Designing a nanobody against acylphosphatase

The target is acylphosphatase from Pseudomonadota: MSRVTLHLVIHGRVQGVFFRESMRQQAVQLNIHGWTQNRDDGTVEAVIQGSAESVSKLLEWAQHGPPLAKVTRIDQDAASGDWLTFEIRPSSA

The starting nanobody, numbered sequentially like the target rather than by an antibody scheme: QLQLVESGGGLVQAGGSMRLSCAASRNGVFIGRGWHRQAPGKQRELVAKIVFGEIEYADSVKGRFTISRDNTKNTVYLQMNSLKVEDTAVYYCAAITAIRGREYWGQGTQVTVSS

A model of the two together, with the target as the first chain:
């Protein structure tokens, strides 16, 4: 599988700790495209698209997150679509 | 250390159903979870897997077996329906972590399908 697209829901103390901006920085370094946003239920939602190696490295980072985060669970599902950048979306409404 | 613990195996009549469970002993981020089986004298073969959210089944079990997961319990399941004598094997669960793609295997649970 040459390109992986993955939908994530990240649980824990993950909002208000710079999680989304930190994820964007990781994604840029790894050439991962997609988006991330805060959800009303306190989780961070994301779509990440890239090579299997890059996606695995981003997942390795995400289980810890930035220094102030405390990640307790990451839900993963296959996703589809095409993204040319990685963006931080406004909170879902 | 991460441990995978299978449960749910045993003896079942042909045509019957059985559900296997595989609990991970610690939290972790897995890129893949799956089930393999090994009949006596044969090589271990893939039964079902979820990798990056994509599900794959061996042709021999499609339509009869279903892999699923419960992330709140760190557990993956294999629902086996319409069991056949040739499904008799030791079933192993497997996990691949995000860190370096390391593979972990359970100790296996025996499934015996009698005619």
């Amino acid at each position: 599988m040459s390109r992986v697209t993955l939908h994530l829901v990240i649980h824990g103390r993950v909002q208000g700790v710079f999680f989304r901006e930190s994820m964007r920085q990781q994604a840029v370094q790894l050439n991962i495209h997609g988006w991330t946003q805060n959800r009303d239920d306190g989780t961070v939602e994301a779509v990440i698209q890239g090579s299997a190696e890059s996606v695995s490295k981003l997942l390795e980072w995400a289980q810890h997150g930035p220094p102030l985060a405390k990640v307790t669970r990451i839900d993963q599902d296959a996703a589809s679509g095409d993204w040319l950048t990685f963006e931080i979306r406004p909170s879902s409404a | 250390q991460l441990q995978l613990v299978e449960s749910g195996g045993g003896l079942v009549q042909a045509g019957g159903s059985m559900r296997l469970s595989c609990a991970a002993s610690r939290n972790g981020v897995f890129i893949g979870r799956g089930w393999h089986r090994q009949a006596p004298g044969k090589q271990r073969e893939l039964v079902a897997k979820i990798v990056f959210g994509e599900i794959e089944y061996a042709d021999s079990v499609k339509g009869r077996f279903t892999i699923s997961r419960d992330n709140t319990k760190n557990t993956v399941y294999l629902q086996m329906n319409s069991l056949k004598v040739e499904d008799t094997a030791v079933y192993y669960c497997a996990a691949i972590t995000a860190i370096r793609g390391r593979e972990y295997w359970g100790q296996g649970t025996q499934v015996t399908v009698s005619s």

None of these binders has been made or tested; their structures and binding outcomes are all computed.

1. Binder G53, in CDR2, grazes target L6, D77 and A78, while A98, in CDR3, rests against target helix residues L59 and E60. Would you say G53L with A98W raises predicted binding? Result: It doesn't; it lowers it, and the starting design remains the baseline. The variant cannot be placed reliably on the target. Both substitutions add considerable bulk, so crowding is plausible at either site.

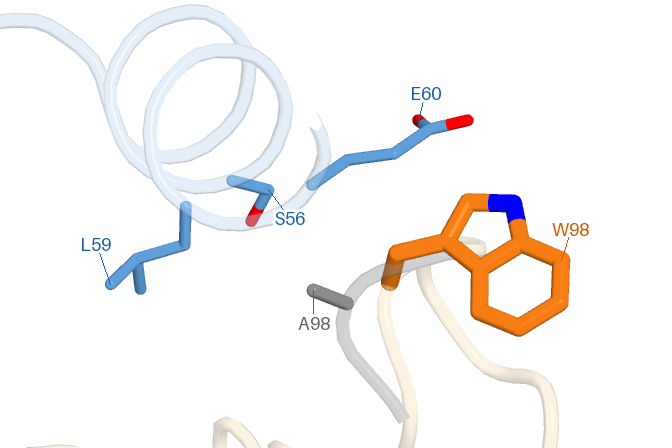
A98W laid onto the baseline pose near target S56, L59 and E60, with the old side chain gray, the new one orange and target residues blue. Each close-up shows one of several predicted models, with close polar atoms joined by dashes; the text goes by what most predictions agree on, which may be fewer bonds.

2. Binder E54, in CDR2, lies against target A78, and I99, in CDR3, against target E60. How does E54A with I99E change predicted affinity? Result: It probably lowers it, so neither is kept. No dependable binding geometry emerges, but a glutamate at 99 could be repelled by target E60.

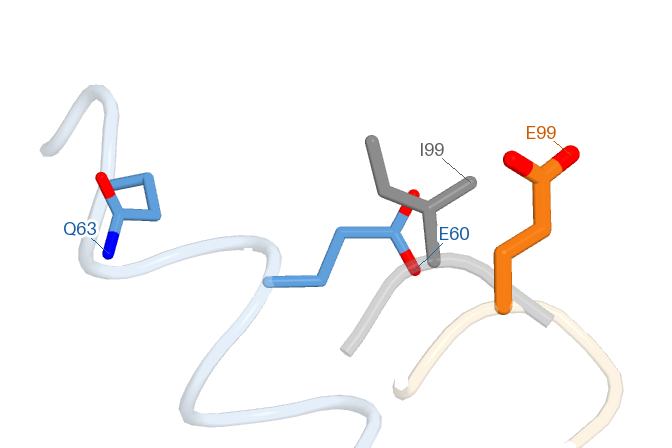
I99E beside target E60 and Q63.

3. Binder G53 and E54 both sit by the target strand carrying A78. What verdict describes the predicted binding consequence of G53S with E54R? Result: Decline. The new contacts are uncertain. Glycine may provide clearance or a backbone turn that serine cannot, though its loss is not separated from the charge reversal next door.

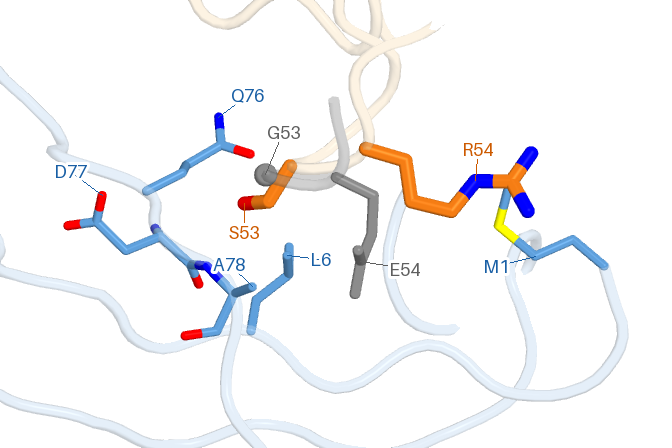
G53S and E54R with target M1, L6, Q76, D77 and A78.

4. Binder N27, in CDR1, brushes target T72, and A98 meets target L59 and E60. Is N27T with A98D predicted to strengthen or weaken binding? Result: To weaken it. The model finds no convincing placement. Aspartate seems a poor match for a patch made of a nonpolar leucine and another acid.

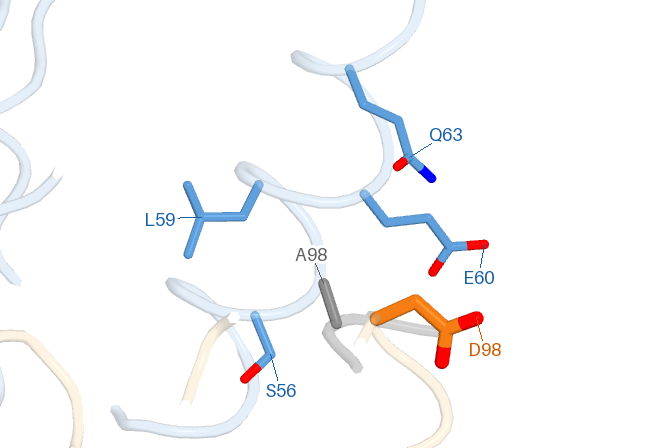
A98D laid onto the baseline pose near target S56, L59, E60 and Q63.

5. Binder V29, in CDR1, nestles among target L59, Q63 and I74, while G53 skims the target strands. Is the V29L, G53A variant expected to bind worse than the baseline? Result: Yes, worse. Each substitution adds just one carbon, yet the binding geometry becomes uncertain, suggesting that at least one site has little room to spare.

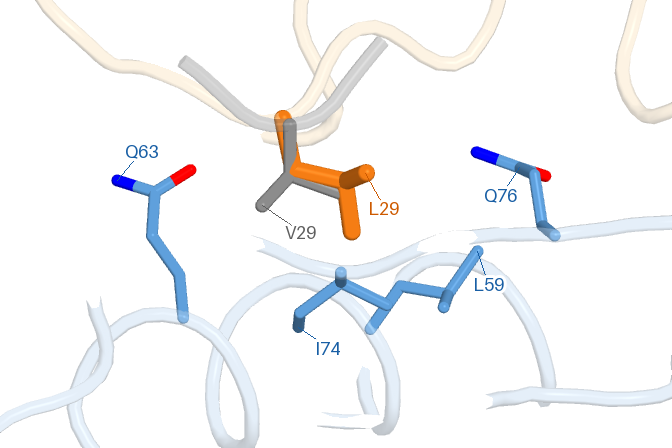
V29L among target L59, Q63, I74 and Q76.

6. Binder E54 contacts target A78, and I99 contacts target E60. Does E54R with I99P make the modelled association less stable? Result: Yes, less stable. There is no trustworthy structure to inspect. Proline restricts the backbone and removes its amide hydrogen, which might distort CDR3 where it meets the helix.

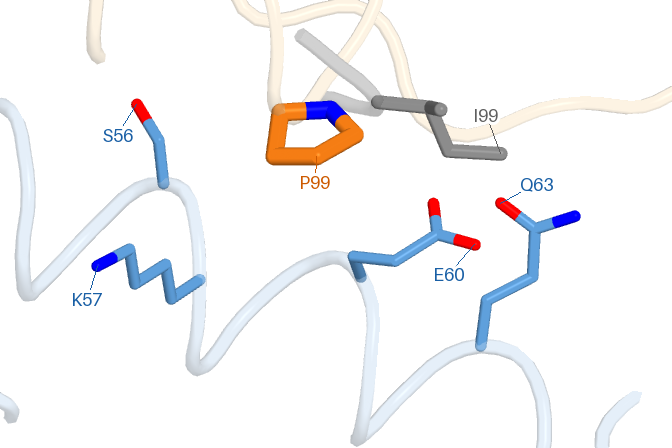
I99P near target S56, K57, E60 and Q63.

7. Binder V29 presents a nonpolar surface to target L59, Q63 and I74, as I99 does to target E60. Would you say V29T with I99K raises computed binding? Result: It doesn't; it lowers it. Lysine could in principle pair with target E60, but no reliable pose supports that. Threonine keeps valine's shape while adding a hydroxyl that may be costly to bury.

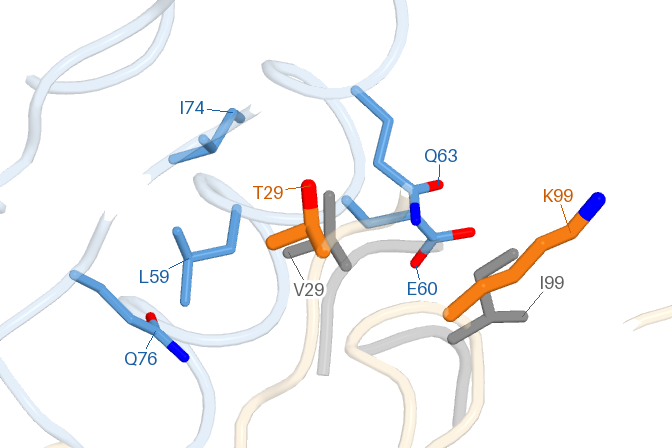
V29T and I99K with target L59, E60, Q63, I74 and Q76.

8. Binder G28, in CDR1, just reaches target Q63, and I99 leans on target E60. How does G28P with I99P change predicted affinity? Result: It probably lowers it. The binder's placement is unresolved. Either proline might force its loop out of the shape that fits the target.

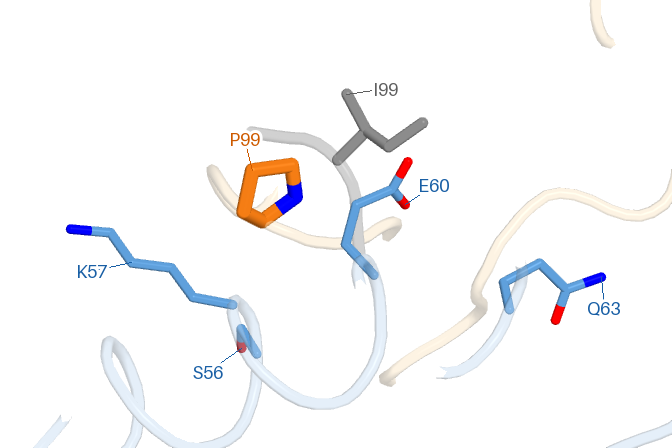
I99P alongside target S56, K57, E60 and Q63.

9. Binder F52, in CDR2, fills a nonpolar patch formed by target strand residues V4 and L6 and helix residues A52 and V55. Binder A98 adjoins target L59 and E60. What does F52I with A98R do to predicted binding? Result: Decline. No clear pose emerges. Isoleucine may cover the patch less fully than the ring, or arginine may be too large for its site.

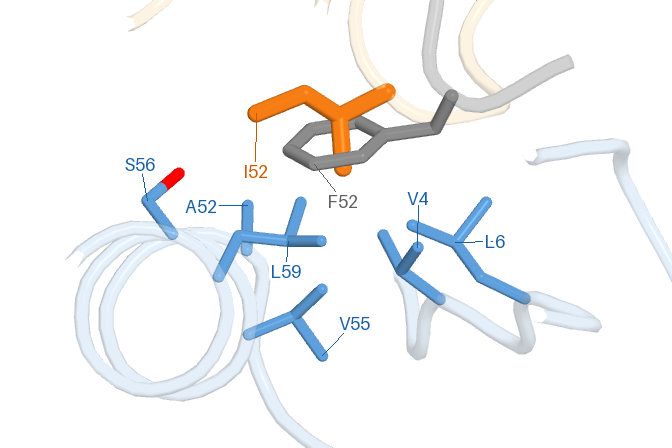
F52I among target V4, L6, A52, V55, S56 and L59.

10. Take the same binder sites, F52 on the nonpolar patch and A98 on the target helix. Is F52I with A98S predicted to strengthen or weaken binding? Result: To weaken it, again without a dependable pose. A loss even with small serine casts suspicion on F52I, although serine's hydroxyl could itself be unwelcome beside target L59.

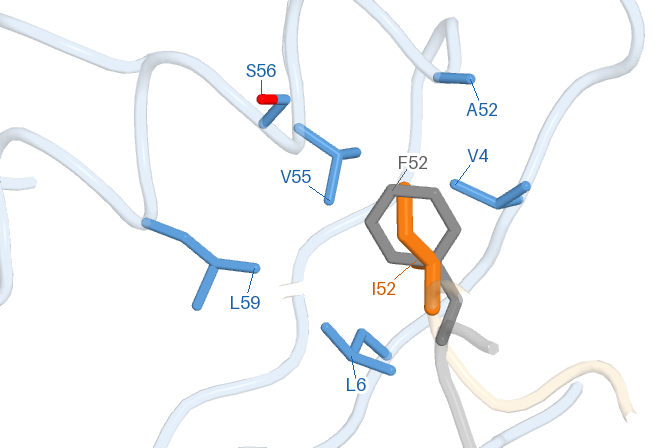
F52I facing target V4, L6, A52, V55, S56 and L59.

11. Binder G28 grazes target Q63, while V29 sits between the target helix and strand residue I74. Is the G28H, V29F variant expected to bind worse than the baseline? Result: Yes, worse. Its contacts cannot be assigned with confidence. As with leucine in round 5, phenylalanine may overfill a space suited to valine.

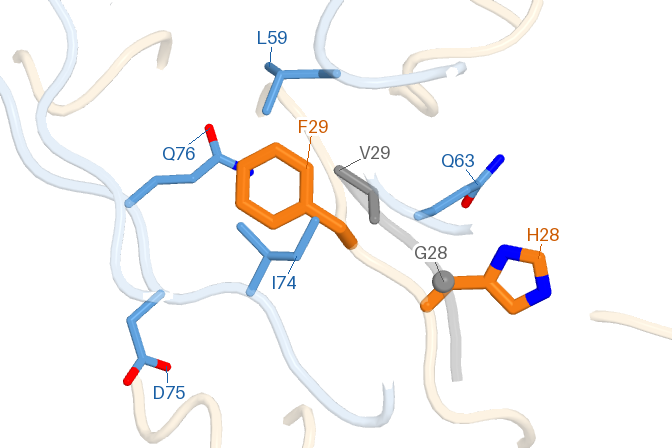
V29F and G28H laid onto the baseline pose near target L59, Q63, I74, D75 and Q76.

12. Binder G28 and V29 both border target Q63, a potential hydrogen-bond partner. Does G28N with V29Q make the modelled association less stable? Result: Yes, stability falls, and the geometry is left in doubt. Glutamine is longer and more polar than valine, so it probably suits target L59 and I74 less well.

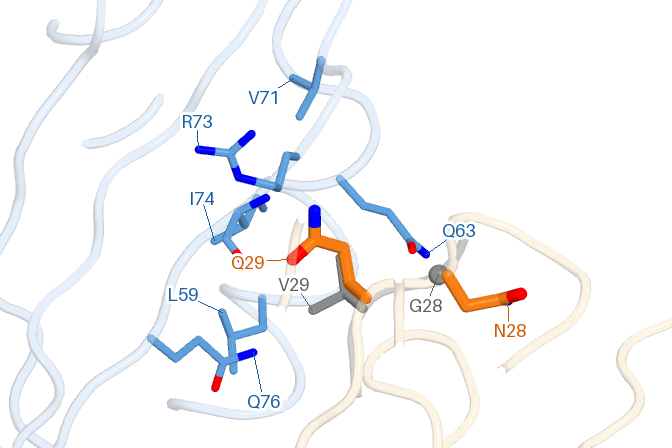
V29Q and G28N laid onto the baseline pose near target L59, Q63, V71, R73, I74 and Q76.

13. Binder N27 makes only glancing contact with target T72, and E54 rests on target A78. Would you say N27Y with E54R raises predicted binding? Result: It does, and both enter the baseline. Y27 lies against target T72 and R73 and hydrogen-bonds to the backbone of target I74. R54 retains contact with target A78 and adds a hydrogen bond to the backbone of target A79, while binder A98 loses its contact with target L59. The longer side chains probably help by reaching more of the target. E54R also appears in the losses of rounds 3 and 6, so any benefit it brings does not outweigh its partners there.

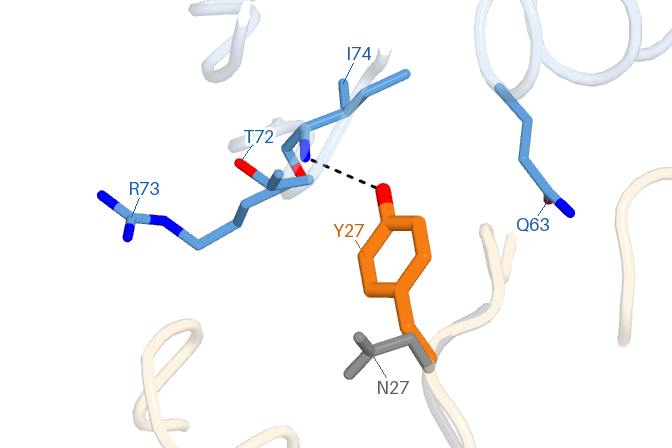
N27Y beside target Q63, T72, R73 and I74.

14. Binder G28 brushes target Q63, and F30, also in CDR1, hydrogen-bonds through its backbone to target Q76. How does G28D with F30I change predicted affinity? Result: It probably lowers it, and both are dropped. D28 still only brushes target Q63, and I30 preserves the backbone bond, but binder F52 loses contact with target A52. A subtle shift in the loops is possible; the local contacts do not explain the decline.

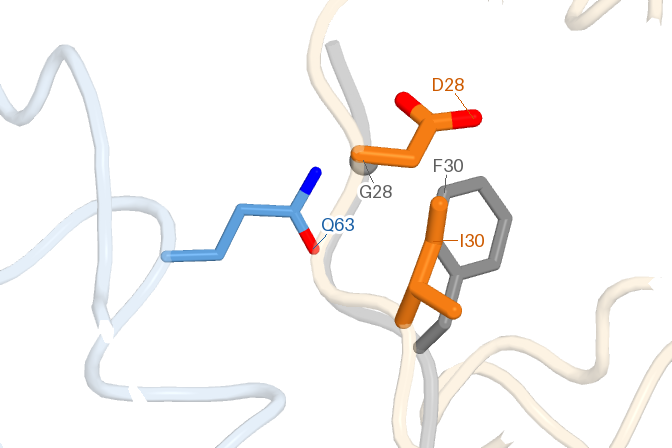
F30I and G28D with target Q63.

15. Binder Y27 engages target T72, R73 and I74, while R54 engages target A78 and A79. Which verdict sums up the predicted binding effect of Y27L with R54K? Result: Decline, so Y27 and R54 stay. L27 hardly reaches target T72, and K54 keeps only the contact with target A78. Both hydrogen bonds to the target backbone disappear, along with the ring's packing, and any of these losses could matter.

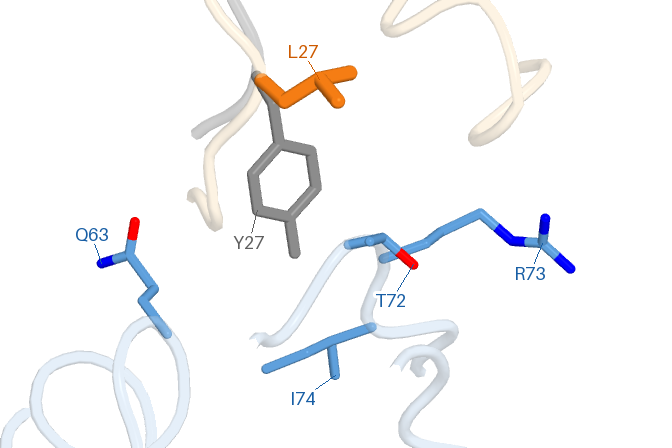
Y27L beside target Q63, T72, R73 and I74.

16. Binder G28 lightly touches target Q63, and I99 lies against target E60. Is G28I with I99Y predicted to strengthen or weaken binding? Result: To strengthen it, and both are carried forward. I28 still touches target Q63 lightly and Y99 lies against target E60, so the contacts offer no clear explanation. Tyrosine may present a broader surface, or replacing glycine may steady CDR1.

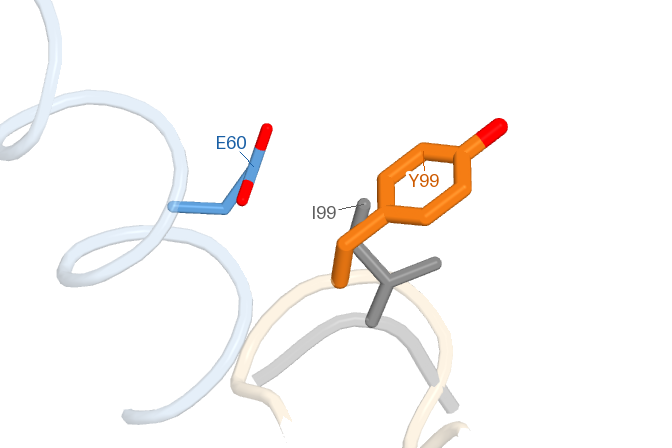
I99Y next to target E60.

17. Binder I31, in CDR1, skims target S56 and L59, and G53 skims target L6 and A78. Is the I31L, G53Y variant expected to bind worse than the baseline? Result: Yes, far worse, and neither is kept. No credible pose is found. Leucine, serine, alanine and now tyrosine at 53 all accompany losses, suggesting a need for glycine, though I31L may contribute.

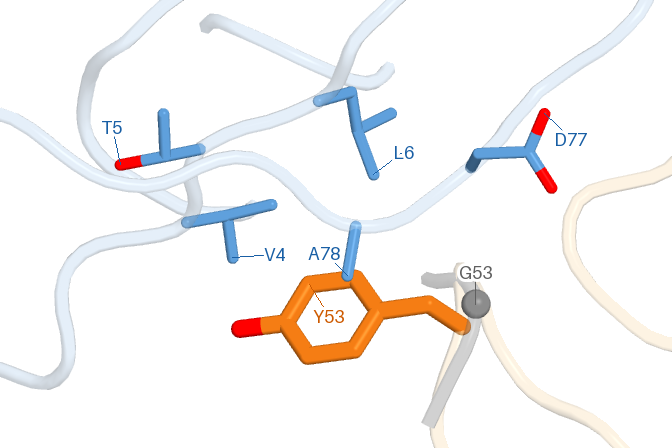
G53Y near target V4, T5, L6, D77 and A78.

18. Binder I28 grazes target Q63, while E103, in CDR3, has no persistent contact with the target. Does I28Y with E103T make the modelled association less stable? Result: No, it becomes more stable, and this variant is the new baseline. Y28 still grazes target Q63, and T103 makes no lasting contact either. Binder Y27 renews the packing against target T72 seen in round 13. CDR1 may be seated better, or removing a negative charge may help indirectly.

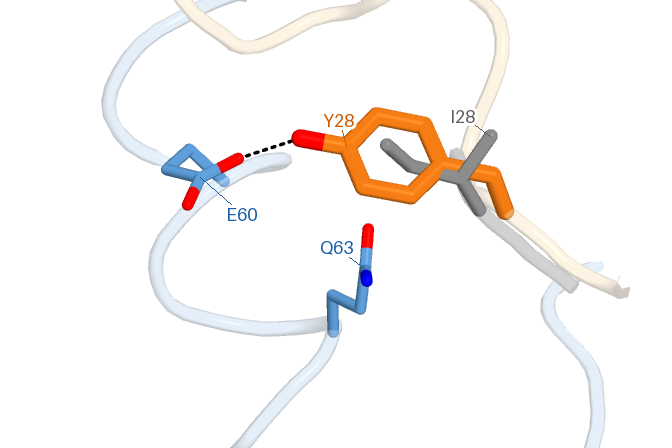
I28Y near target E60 and Q63.

19. Binder Y27 lies along target T72 and R73 and hydrogen-bonds to the target I74 backbone, while Y28 just reaches target Q63. Would you say Y27W with Y28I raises predicted binding? Result: It does, and both are kept. W27 gives up the hydrogen bond but spreads across target Q63, V71, T72, R73 and I74. I28 stays at the fringe of target Q63, and binder framework residue N71 loses its packing against target D75. The larger ring, spanning helix and strand, probably outweighs these losses, though its effect is not isolated.

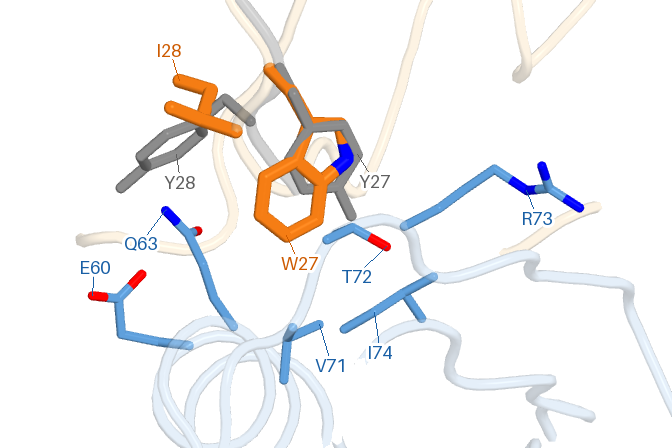
Y27W and Y28I with target E60, Q63, V71, T72, R73 and I74.

The best design comes from round 19 and is predicted to bind far better than the start, with a confidently modelled interface. It carries N27W, G28I, E54R, I99Y and E103T: QLQLVESGGGLVQAGGSMRLSCAASRWIVFIGRGWHRQAPGKQRELVAKIVFGRIEYADSVKGRFTISRDNTKNTVYLQMNSLKVEDTAVYYCAAITAYRGRTYWGQGTQVTVSS

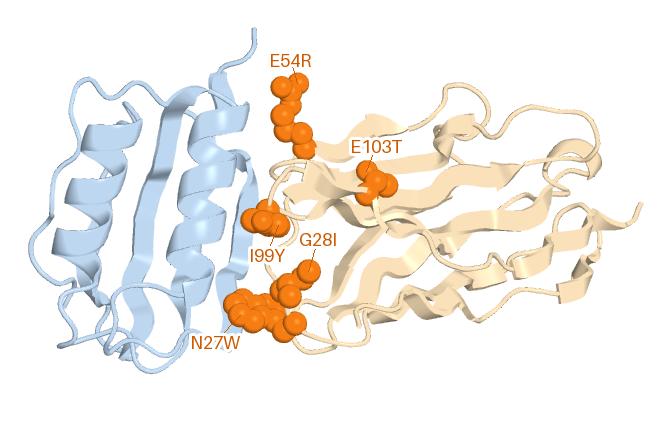
The final complex, with the target pale blue, the binder pale orange and side chains that differ from the start as orange spheres.

What, then, does this target want from a binder? The predictions favor closely fitted nonpolar side chains where its helix meets its strands. Binder F52 covers target V4, L6, A52 and V55. Binder V29 fits among target L59, Q63 and I74, with a backbone hydrogen bond to that glutamine. Small A98 meets both target L59 and E60 again in the final model. Polar contacts line the target strand: the binder's F30 backbone bonds to target Q76, framework R69 bonds to the target Q76 backbone and forms a salt bridge with target D77, and binder N71 rests on target R73 and bonds to target D75. Neither framework position is varied in these rounds.

Around that core, the predictions favor a large aromatic residue at binder position 27, tyrosine at 99, and isoleucine or tyrosine at 28. R54 and T103 accompany gains, but neither is among the main contacts of the final interface.

They disfavor adding a side chain at binder position 53, putting larger or more polar residues at 29 or 98, trading the ring at 52 for isoleucine, and placing proline or a charge at 99. Every round changes two residues, so each preference is an inference from paired substitutions.